The binder covers a patch of cyclic pyranopterin monophosphate synthase where a helix lies beside a beta strand. The helix displays isoleucines and a methionine, with a glutamine toward one end and a lysine toward the other. The strand offers asparagines, aspartates and backbone groups able to form hydrogen bonds.

Target sequence: MSDLTHIDNKGRANMVDVSEKAVTKRTATARSIVYLPDVIMQQLTGGDIQTKKGAVFQTAIIAGIMAAKKTGELIPLCHPLGLDNCNIDIQVNDEDEVVILCTTTITAKTGIEMEALVGASVAALTIYDMCKAMSHDIVIKETKLIEKTGGKSDFRRDYQD

Starting minibinder, 63 residues: MSILELFRYYAPFDDPDVLRMFVESQARQALENPGFYDEEDYKELKEMEKEFEKIVKKEEEKQ

Predicted structure:
């Protein structure tokens, strides 16, 4: 069996067999994009949004880190992994959208793209939760993989995203 | 909550790796996005780093 699968030949969910893979340094970056209506974006001061609950982006960063480390508890077929690092960066792009990048790193036989996706997703949900009193029109527009390295093949989205 | 208040809130309950990753993410954010933090935030980042160093030192002493 040369490829990773979640389902065996009988159609059952299965953990990927990693016994034949090399231990390498692996990274993955996921992105979430969150639309915040103008009523919320007007609260942006000094690079963050301040609410009665606190600083929105700063709170989202630690929430995403905690979630990335807990991915094995949340995604049933993901083994718990000891991440070497999880970094979350939150910026506002030229379209006034909130862009979250979650980059995870491990030295192991398996990748950590799910940990990156979970981290970006929970950071986005945290932004939603902290801002939702101001508007019902918040949209988490996308969460997707941007890059992974160090496995059998690399992946990178090149541009427009 | 401020950056330092968030750190202090989680510091007694979370493992040092979560705390380190939070500290490093904030430092990277400050470096790559200079307008993201104001002067009070930078003071808090410095104090947070100092408090984190104490946590690491105590953890090393347990080992």
């Amino acid at each position: 069996m040369s490829d990773l699968t979640h389902i065996d030949n009988k159609g059952r969910a299965n953990m990927v067999d990693v016994s034949e893979k090399a231990v390498t340094k692996r990274t993955a970056t996921a992105r979430s994009i969150v639309y915040l209506p103008d009523v919320i974006m007007q609260q942006l001061t000094g690079g963050d949004i301040q609410t009665k609950k606190g600083a929105v982006f700063q709170t989202a960063i630690i929430a995403g880190i905690m979630a990335a480390k807990k991915t094995g508890e949340l995604i049933p077929l993901c083994h718990p992994l000891g991440l070497d690092n999880c970094n979350i960066d939150i910026q506002v792009n030229d379209e006034d959208e909130v862009v979250i990048l979650c980059t995870t790193t491990i030295t192991a036989k398996t990748g950590i793209e799910m940990e990156a996706l979970v981290g970006a997703s929970v950071a986005a949900l945290t932004i939603y939760d902290m801002c939702k009193a101001m508007s019902h029109d918040i949209v988490i527009k996308e969460t997707k993989l941007i890059e992974k390295t160090g496995g059998k093949s690399d992946f990178r989205r090149d541009y427009q995203d | 909550m401020s950056i330092l208040e968030l750190f202090r809130y989680y510091a007694p309950f979370d493992d040092p790796d979560v705390l380190r990753m939070f500290v490093e993410s904030q430092a990277r954010q400050a470096l790559e996005n200079p307008g993201f933090y104001d002067e009070e935030d930078y003071k808090e980042l410095k104090e947070m780093e100092k408090e984190f160093e104490k946590i690491v030192k105590k953890e090393e002493e347990k080992q």

All structures and binding outcomes here come from computation, and none has been measured.

At the start, the binder's first helix lies against the target helix. From its second helix, Met21 and Phe22 cover target isoleucines, Asp17 forms a salt bridge with target Lys69, and Arg20 and Ser25 hydrogen-bond to the target strand. Each candidate is made from the best design so far, called the template, and compared with it. All mutations are in the binder.

## Candidate 1

Changing aspartate 15 to asparagine, methionine 21 to tyrosine and phenylalanine 22 to proline gives a candidate that is inferior by the score. It has no reliable predicted placement. In the template, Met21 lies between the target's helix and strand, and Phe22 covers target Ile61 and Ile62. Proline may distort the binder helix, and tyrosine may fit poorly where flexible methionine sits.

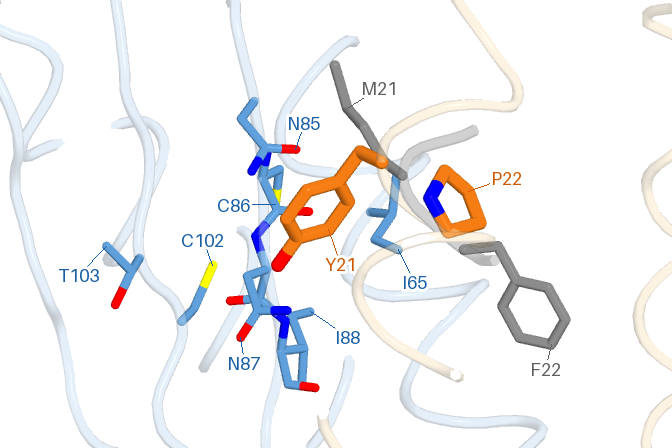
Methionine 21 to tyrosine and phenylalanine 22 to proline are overlaid on the template pose, old side chains gray and new ones orange, with target residues including Ile65, Asn85 and Cys86 in blue. These views use one predicted model apiece and draw its polar contacts as dashes; the text counts only contacts that most of the models share.

## Candidate 2

With aspartate 17 to glycine and arginine 28 to leucine, the design is inferior by the score, and its position on the target is uncertain. Binder Arg28 only grazes target Asn87, so glycine is the likelier cause: it removes the charge that pairs with target Lys69 and tends to loosen helices.

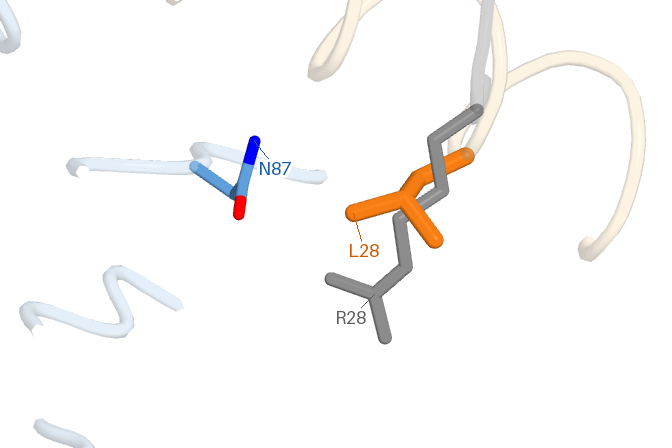
Arginine 28 to leucine is shown beside target Asn87.

## Candidate 3

Serine 25 to asparagine, glutamine 26 to tyrosine and arginine 28 to glutamate together prove superior by the score. Binder Asn25 keeps serine's hydrogen bonds to target Asn87 and the Ile88 backbone while fitting more closely against Asn87. Where contact was marginal, binder Tyr26 now rests on target Gln58 and binder Glu28 hydrogen-bonds to target Asn87. Packing also grows along target Ile65, Met66 and Lys69, and these gains apparently outweigh hydrogen bonds lost at the binder's amino terminus. This candidate becomes the template.

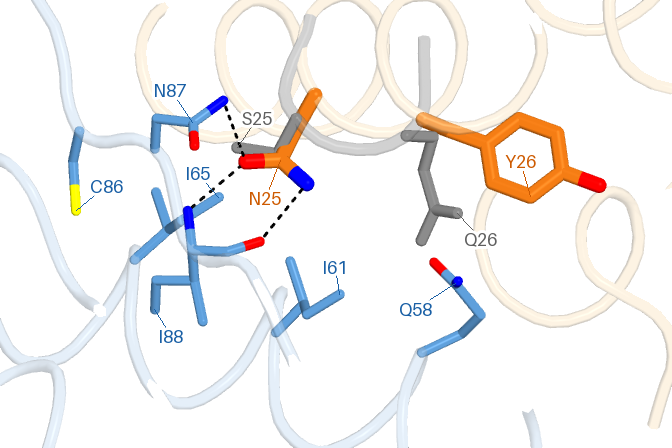
Serine 25 to asparagine and glutamine 26 to tyrosine appear with target Gln58, Ile61, Asn87 and Ile88.

## Candidate 4

This candidate, carrying aspartate 17 to proline and methionine 21 to arginine, is far inferior by the score. No dependable complex emerges. Proline cannot keep the salt bridge to target Lys69, and arginine probably brings an unwelcome charge into methionine's niche beside target Ile65, Leu83 and Cys86.

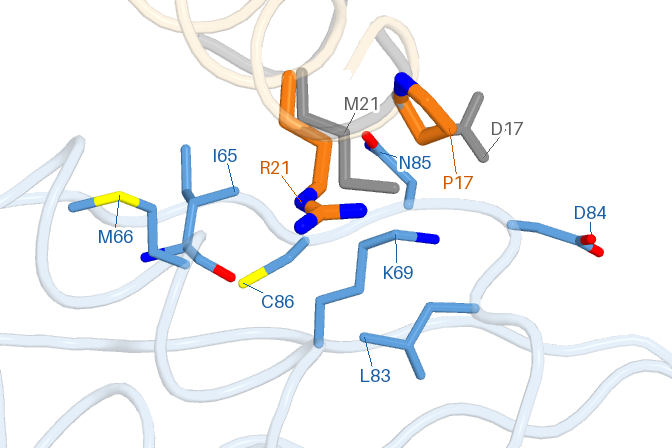
Methionine 21 to arginine and aspartate 17 to proline are overlaid on the template pose near target Ile65, Lys69 and Leu83.

## Candidate 5

Mutating glutamate 40 to aspartate and valine 56 to tyrosine leaves the design about level by the score. Both positions lie in the binder's third helix and have no consistent contact with the target before or after. The template is retained.

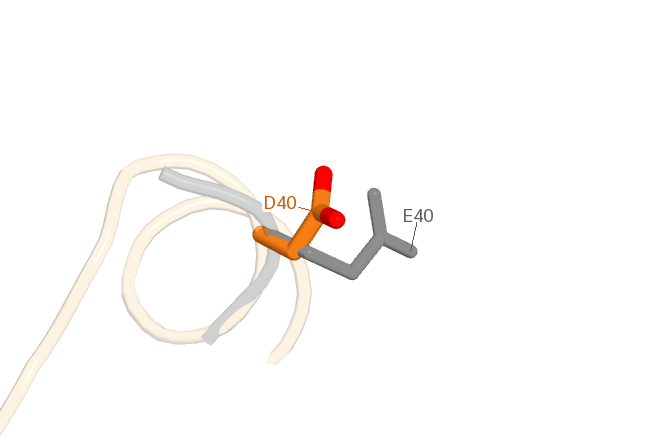
Glutamate 40 to aspartate is shown with no target residue close enough to draw.

## Candidate 6

Aspartate 14 to glutamine with phenylalanine 22 to asparagine is far inferior by the score, and the binder cannot be placed reliably. The template's Asp14 touches target Met66, while its Phe22 covers target Ile61 and Ile62. A small polar amide is probably a poor substitute for the ring on that nonpolar surface.

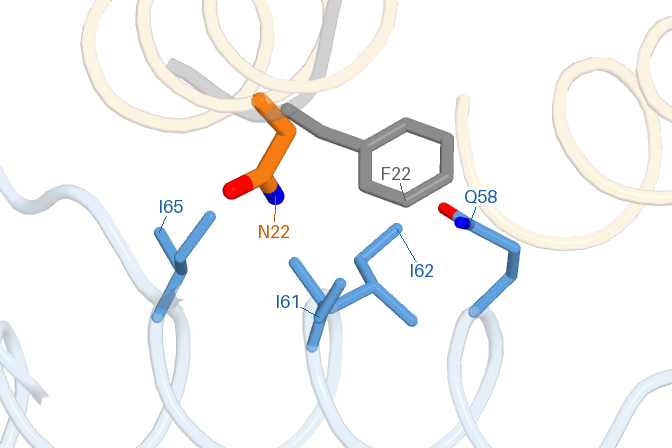
Phenylalanine 22 to asparagine is overlaid on the template pose near target Ile61, Ile62 and Ile65.

## Candidate 7

The mutations are arginine 20 to alanine, glutamine 29 to tyrosine and asparagine 33 to arginine. By the score the result is far inferior, with no trustworthy docking. Alanine cannot make arginine's hydrogen bond to the backbone of target Asp84, which may explain the loss. Binder Gln29 and Asn33 have little or no target contact in this template, though a bulky tyrosine could crowd the interface.

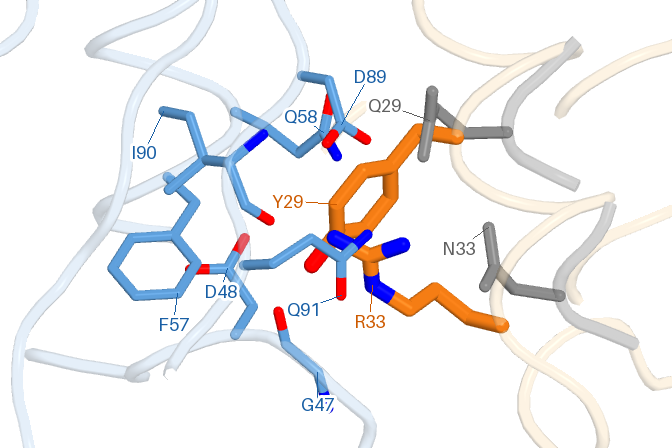
Glutamine 29 to tyrosine and asparagine 33 to arginine are overlaid on the template pose near target Phe57, Gln58, Asp89 and Gln91.

## Candidate 8

Combining aspartate 14 to valine with asparagine 33 to arginine yields a design superior by the score. Where asparagine only brushed target Gln91, the longer Arg33 lies against it, hydrogen-bonds to it and forms a salt bridge with target Asp89. Binder Val14 keeps the loop's contact with target Met66, plausibly as a better nonpolar match. Both mutations enter the template, and the result suggests that Arg33 alone does not explain the previous candidate's loss.

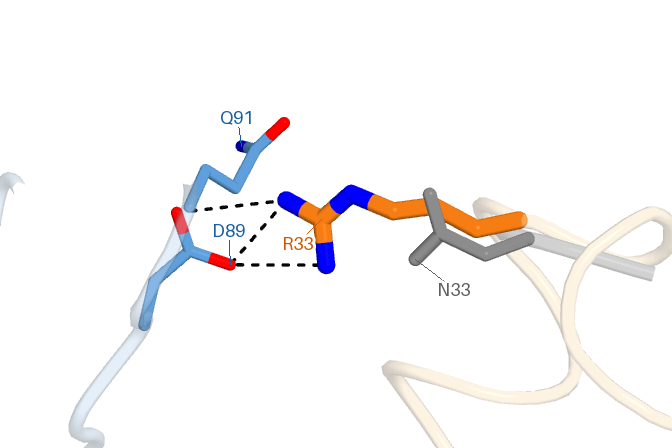
Asparagine 33 to arginine is shown with target Asp89 and Gln91.

## Candidate 9

Isoleucine 3 to asparagine, aspartate 15 to glutamate and glutamate 24 to serine make the design inferior by the score. Binder Glu15 gains a salt bridge to target Lys69, position 3 still touches target Gln58, and position 24 remains peripheral. However, binder Tyr26 and Gln29 lose their contacts with Gln58, and binder Phe36 leaves target Gly46. The new ion pair apparently does not compensate.

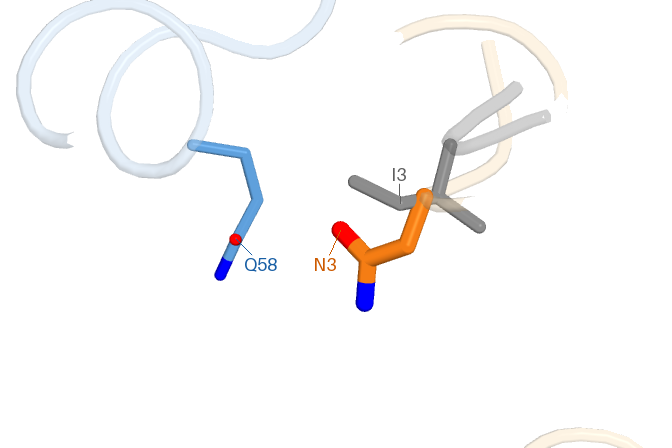
Isoleucine 3 to asparagine appears beside target Gln58.

## Candidate 10

A candidate with phenylalanine 22 to lysine and tyrosine 26 to histidine is far inferior by the score. Its placement is unresolved. Lysine would put a charge against target Ile61 and Ile62, and histidine may cover target Gln58 less well than tyrosine does.

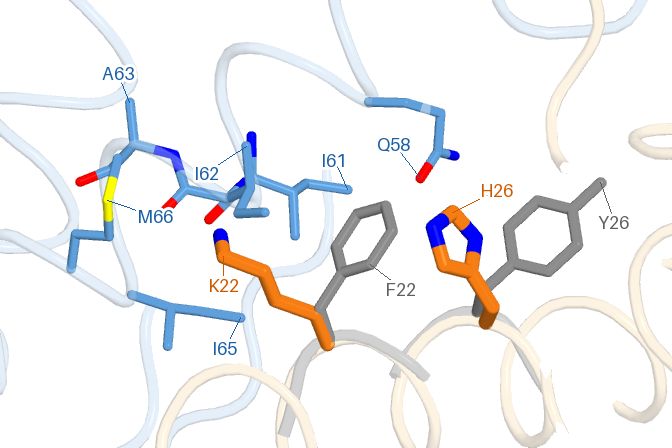
Phenylalanine 22 to lysine and tyrosine 26 to histidine are overlaid on the template pose near target Gln58, Ile61 and Ile62.

## Candidate 11

Changing glutamate 28 to asparagine, alanine 30 to isoleucine and glutamate 49 to lysine is superior by the score. Binder position 28 trades its hydrogen bond to target Asn87 for a glancing contact, and the other two stay off the interface. Binder Asn25 gains packing against target Ile61, but the contacts do not clearly explain the improvement. All three mutations are carried forward.

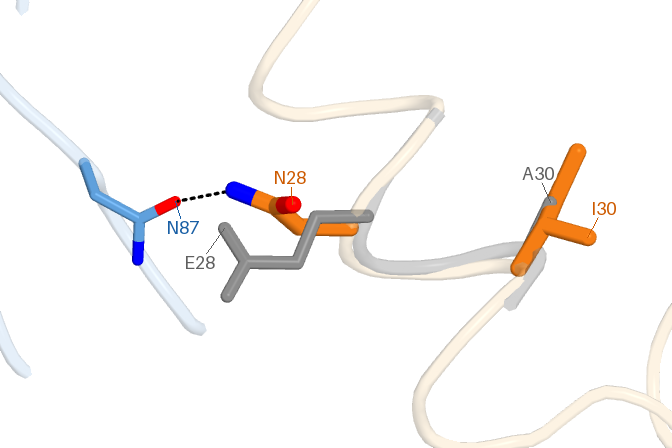
Glutamate 28 to asparagine and alanine 30 to isoleucine are shown with target Asn87.

## Candidate 12

With methionine 1 to threonine, valine 18 to serine and phenylalanine 22 to valine, the candidate is inferior by the score. Binder Ser18 keeps target Lys69 but loses Ile65 and Met66, while binder Val22 reaches target Ile62 but not Ile61. Thinner coverage of the target helix probably outweighs the threonine's new hold on target Gln50 and Gly54.

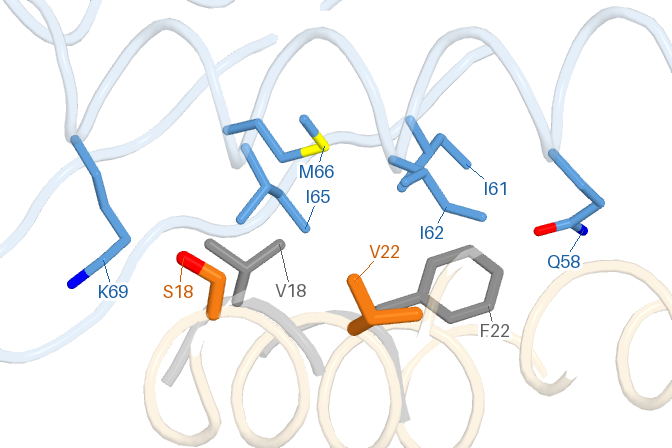
Valine 18 to serine and phenylalanine 22 to valine appear with target Ile61, Ile62, Ile65, Met66 and Lys69.

## Candidate 13

Isoleucine 3 to valine plus glutamine 29 to proline is far inferior by the score, leaving no credible arrangement of the complex. Both template residues contact target Gln58, the glutamine through a hydrogen bond. Proline cannot supply that bond and may also disrupt the binder's second helix.

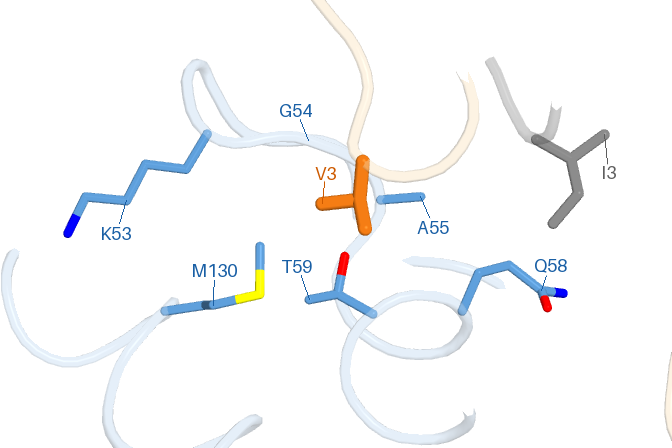
Isoleucine 3 to valine is overlaid on the template pose near target Ala55, Gln58 and Thr59.

## Candidate 14

Next come aspartate 15 to histidine and phenylalanine 22 to tyrosine, a pair far inferior by the score. The binder's position is again uncertain. Tyrosine adds only a hydroxyl, but burying it near target Ile61 and Ile62 could be costly. Removing the negative charge beside target Lys69 may also contribute.

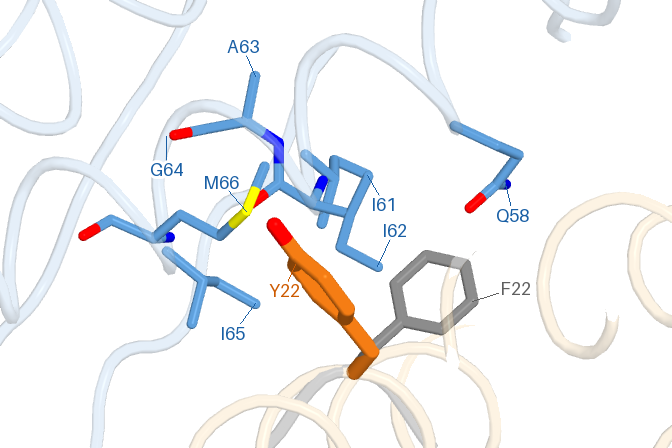
Phenylalanine 22 to tyrosine is overlaid on the template pose near target Ile61, Ile62 and Ile65.

## Candidate 15

Serine 2 to threonine, valine 14 to alanine and glutamine 29 to glycine produce a design far inferior by the score, without a reliable placement. Binder Ser2 has no regular target contact to lose. More likely, alanine offers target Met66 too little surface, or glycine costs helix stability along with the hydrogen bond to target Gln58.

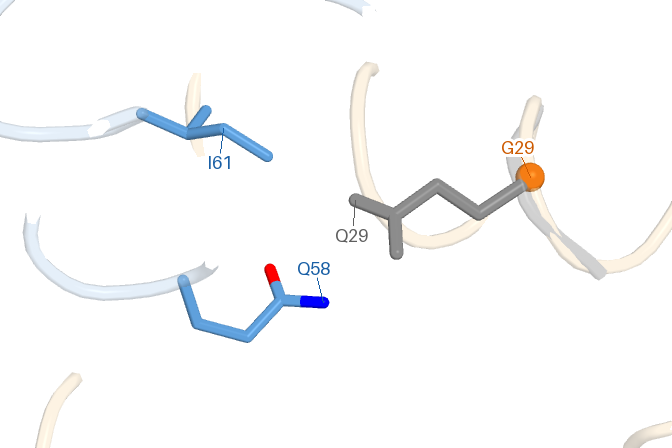
Glutamine 29 to glycine is overlaid on the template pose near target Gln58 and Ile61.

## Candidate 16

Mutating phenylalanine 13 to isoleucine and phenylalanine 36 to aspartate makes the candidate superior by the score. Neither position consistently touches the target in the template or the candidate, and binder Arg33 loses its hydrogen bond to target Gln91. The contacts leave this gain unexplained. The candidate becomes the template.

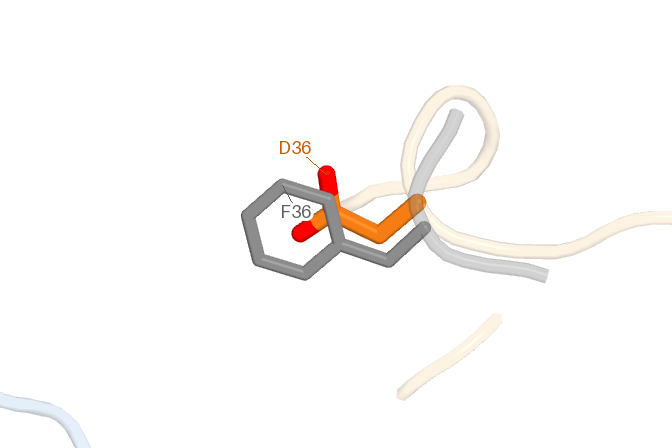
Phenylalanine 36 to aspartate is shown with no target residue within drawing range.

## Candidate 17

With serine 2 to threonine, tyrosine 9 to lysine and valine 23 to isoleucine, the design is essentially unchanged by the score. None of the original residues engages the target steadily, and among the replacements only Lys9 skims it, at target Lys53. The mutations are not kept.

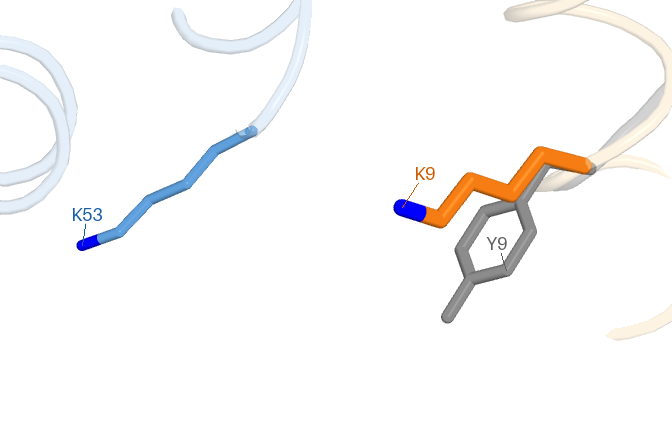
Tyrosine 9 to lysine appears near target Lys53.

## The resulting design

Candidate 16 is the best overall. It is far superior to the starting design by the score, and its interface is predicted with confidence.

Final sequence: MSILELFRYYAPIVDPDVLRMFVENYANQILERPGDYDEEDYKELKEMKKEFEKIVKKEEEKQ

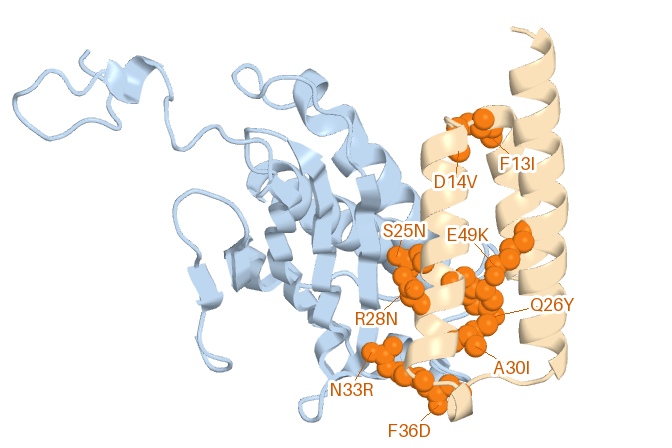
The whole final complex shows the target in pale blue and the binder in pale orange, with side chains that differ from the start as orange spheres.

The predictions favor a nonpolar center on the binder: Phe22 over target Ile61 and Ile62, flexible Met21 between target Ile65 and the strand, Val18 against target Ile65 and Met66, and Val14 on that same methionine. Binder Ile3, Leu6 and Tyr10 extend the coverage along target Gln58 and Ile62.

Around this center, they favor polar side chains with specific partners. Binder Asp17 and Arg33 pair with the opposite charges of target Lys69 and Asp89. Binder Arg20 and Asn25 hydrogen-bond to the target backbone at Asp84 and Ile88, while binder Gln29 bonds to target Gln58. In the final model, binder Asn28 also bonds to target Asn87.

The predictions disfavor proline or glycine in the binder's second helix, and smaller, charged or more polar side chains in the nonpolar center. Every candidate that replaces binder Asp17, Met21, Phe22 or Gln29 is inferior by the score. Because the mutations always come in groups, these patterns are stronger evidence than the apparent effect of any single substitution.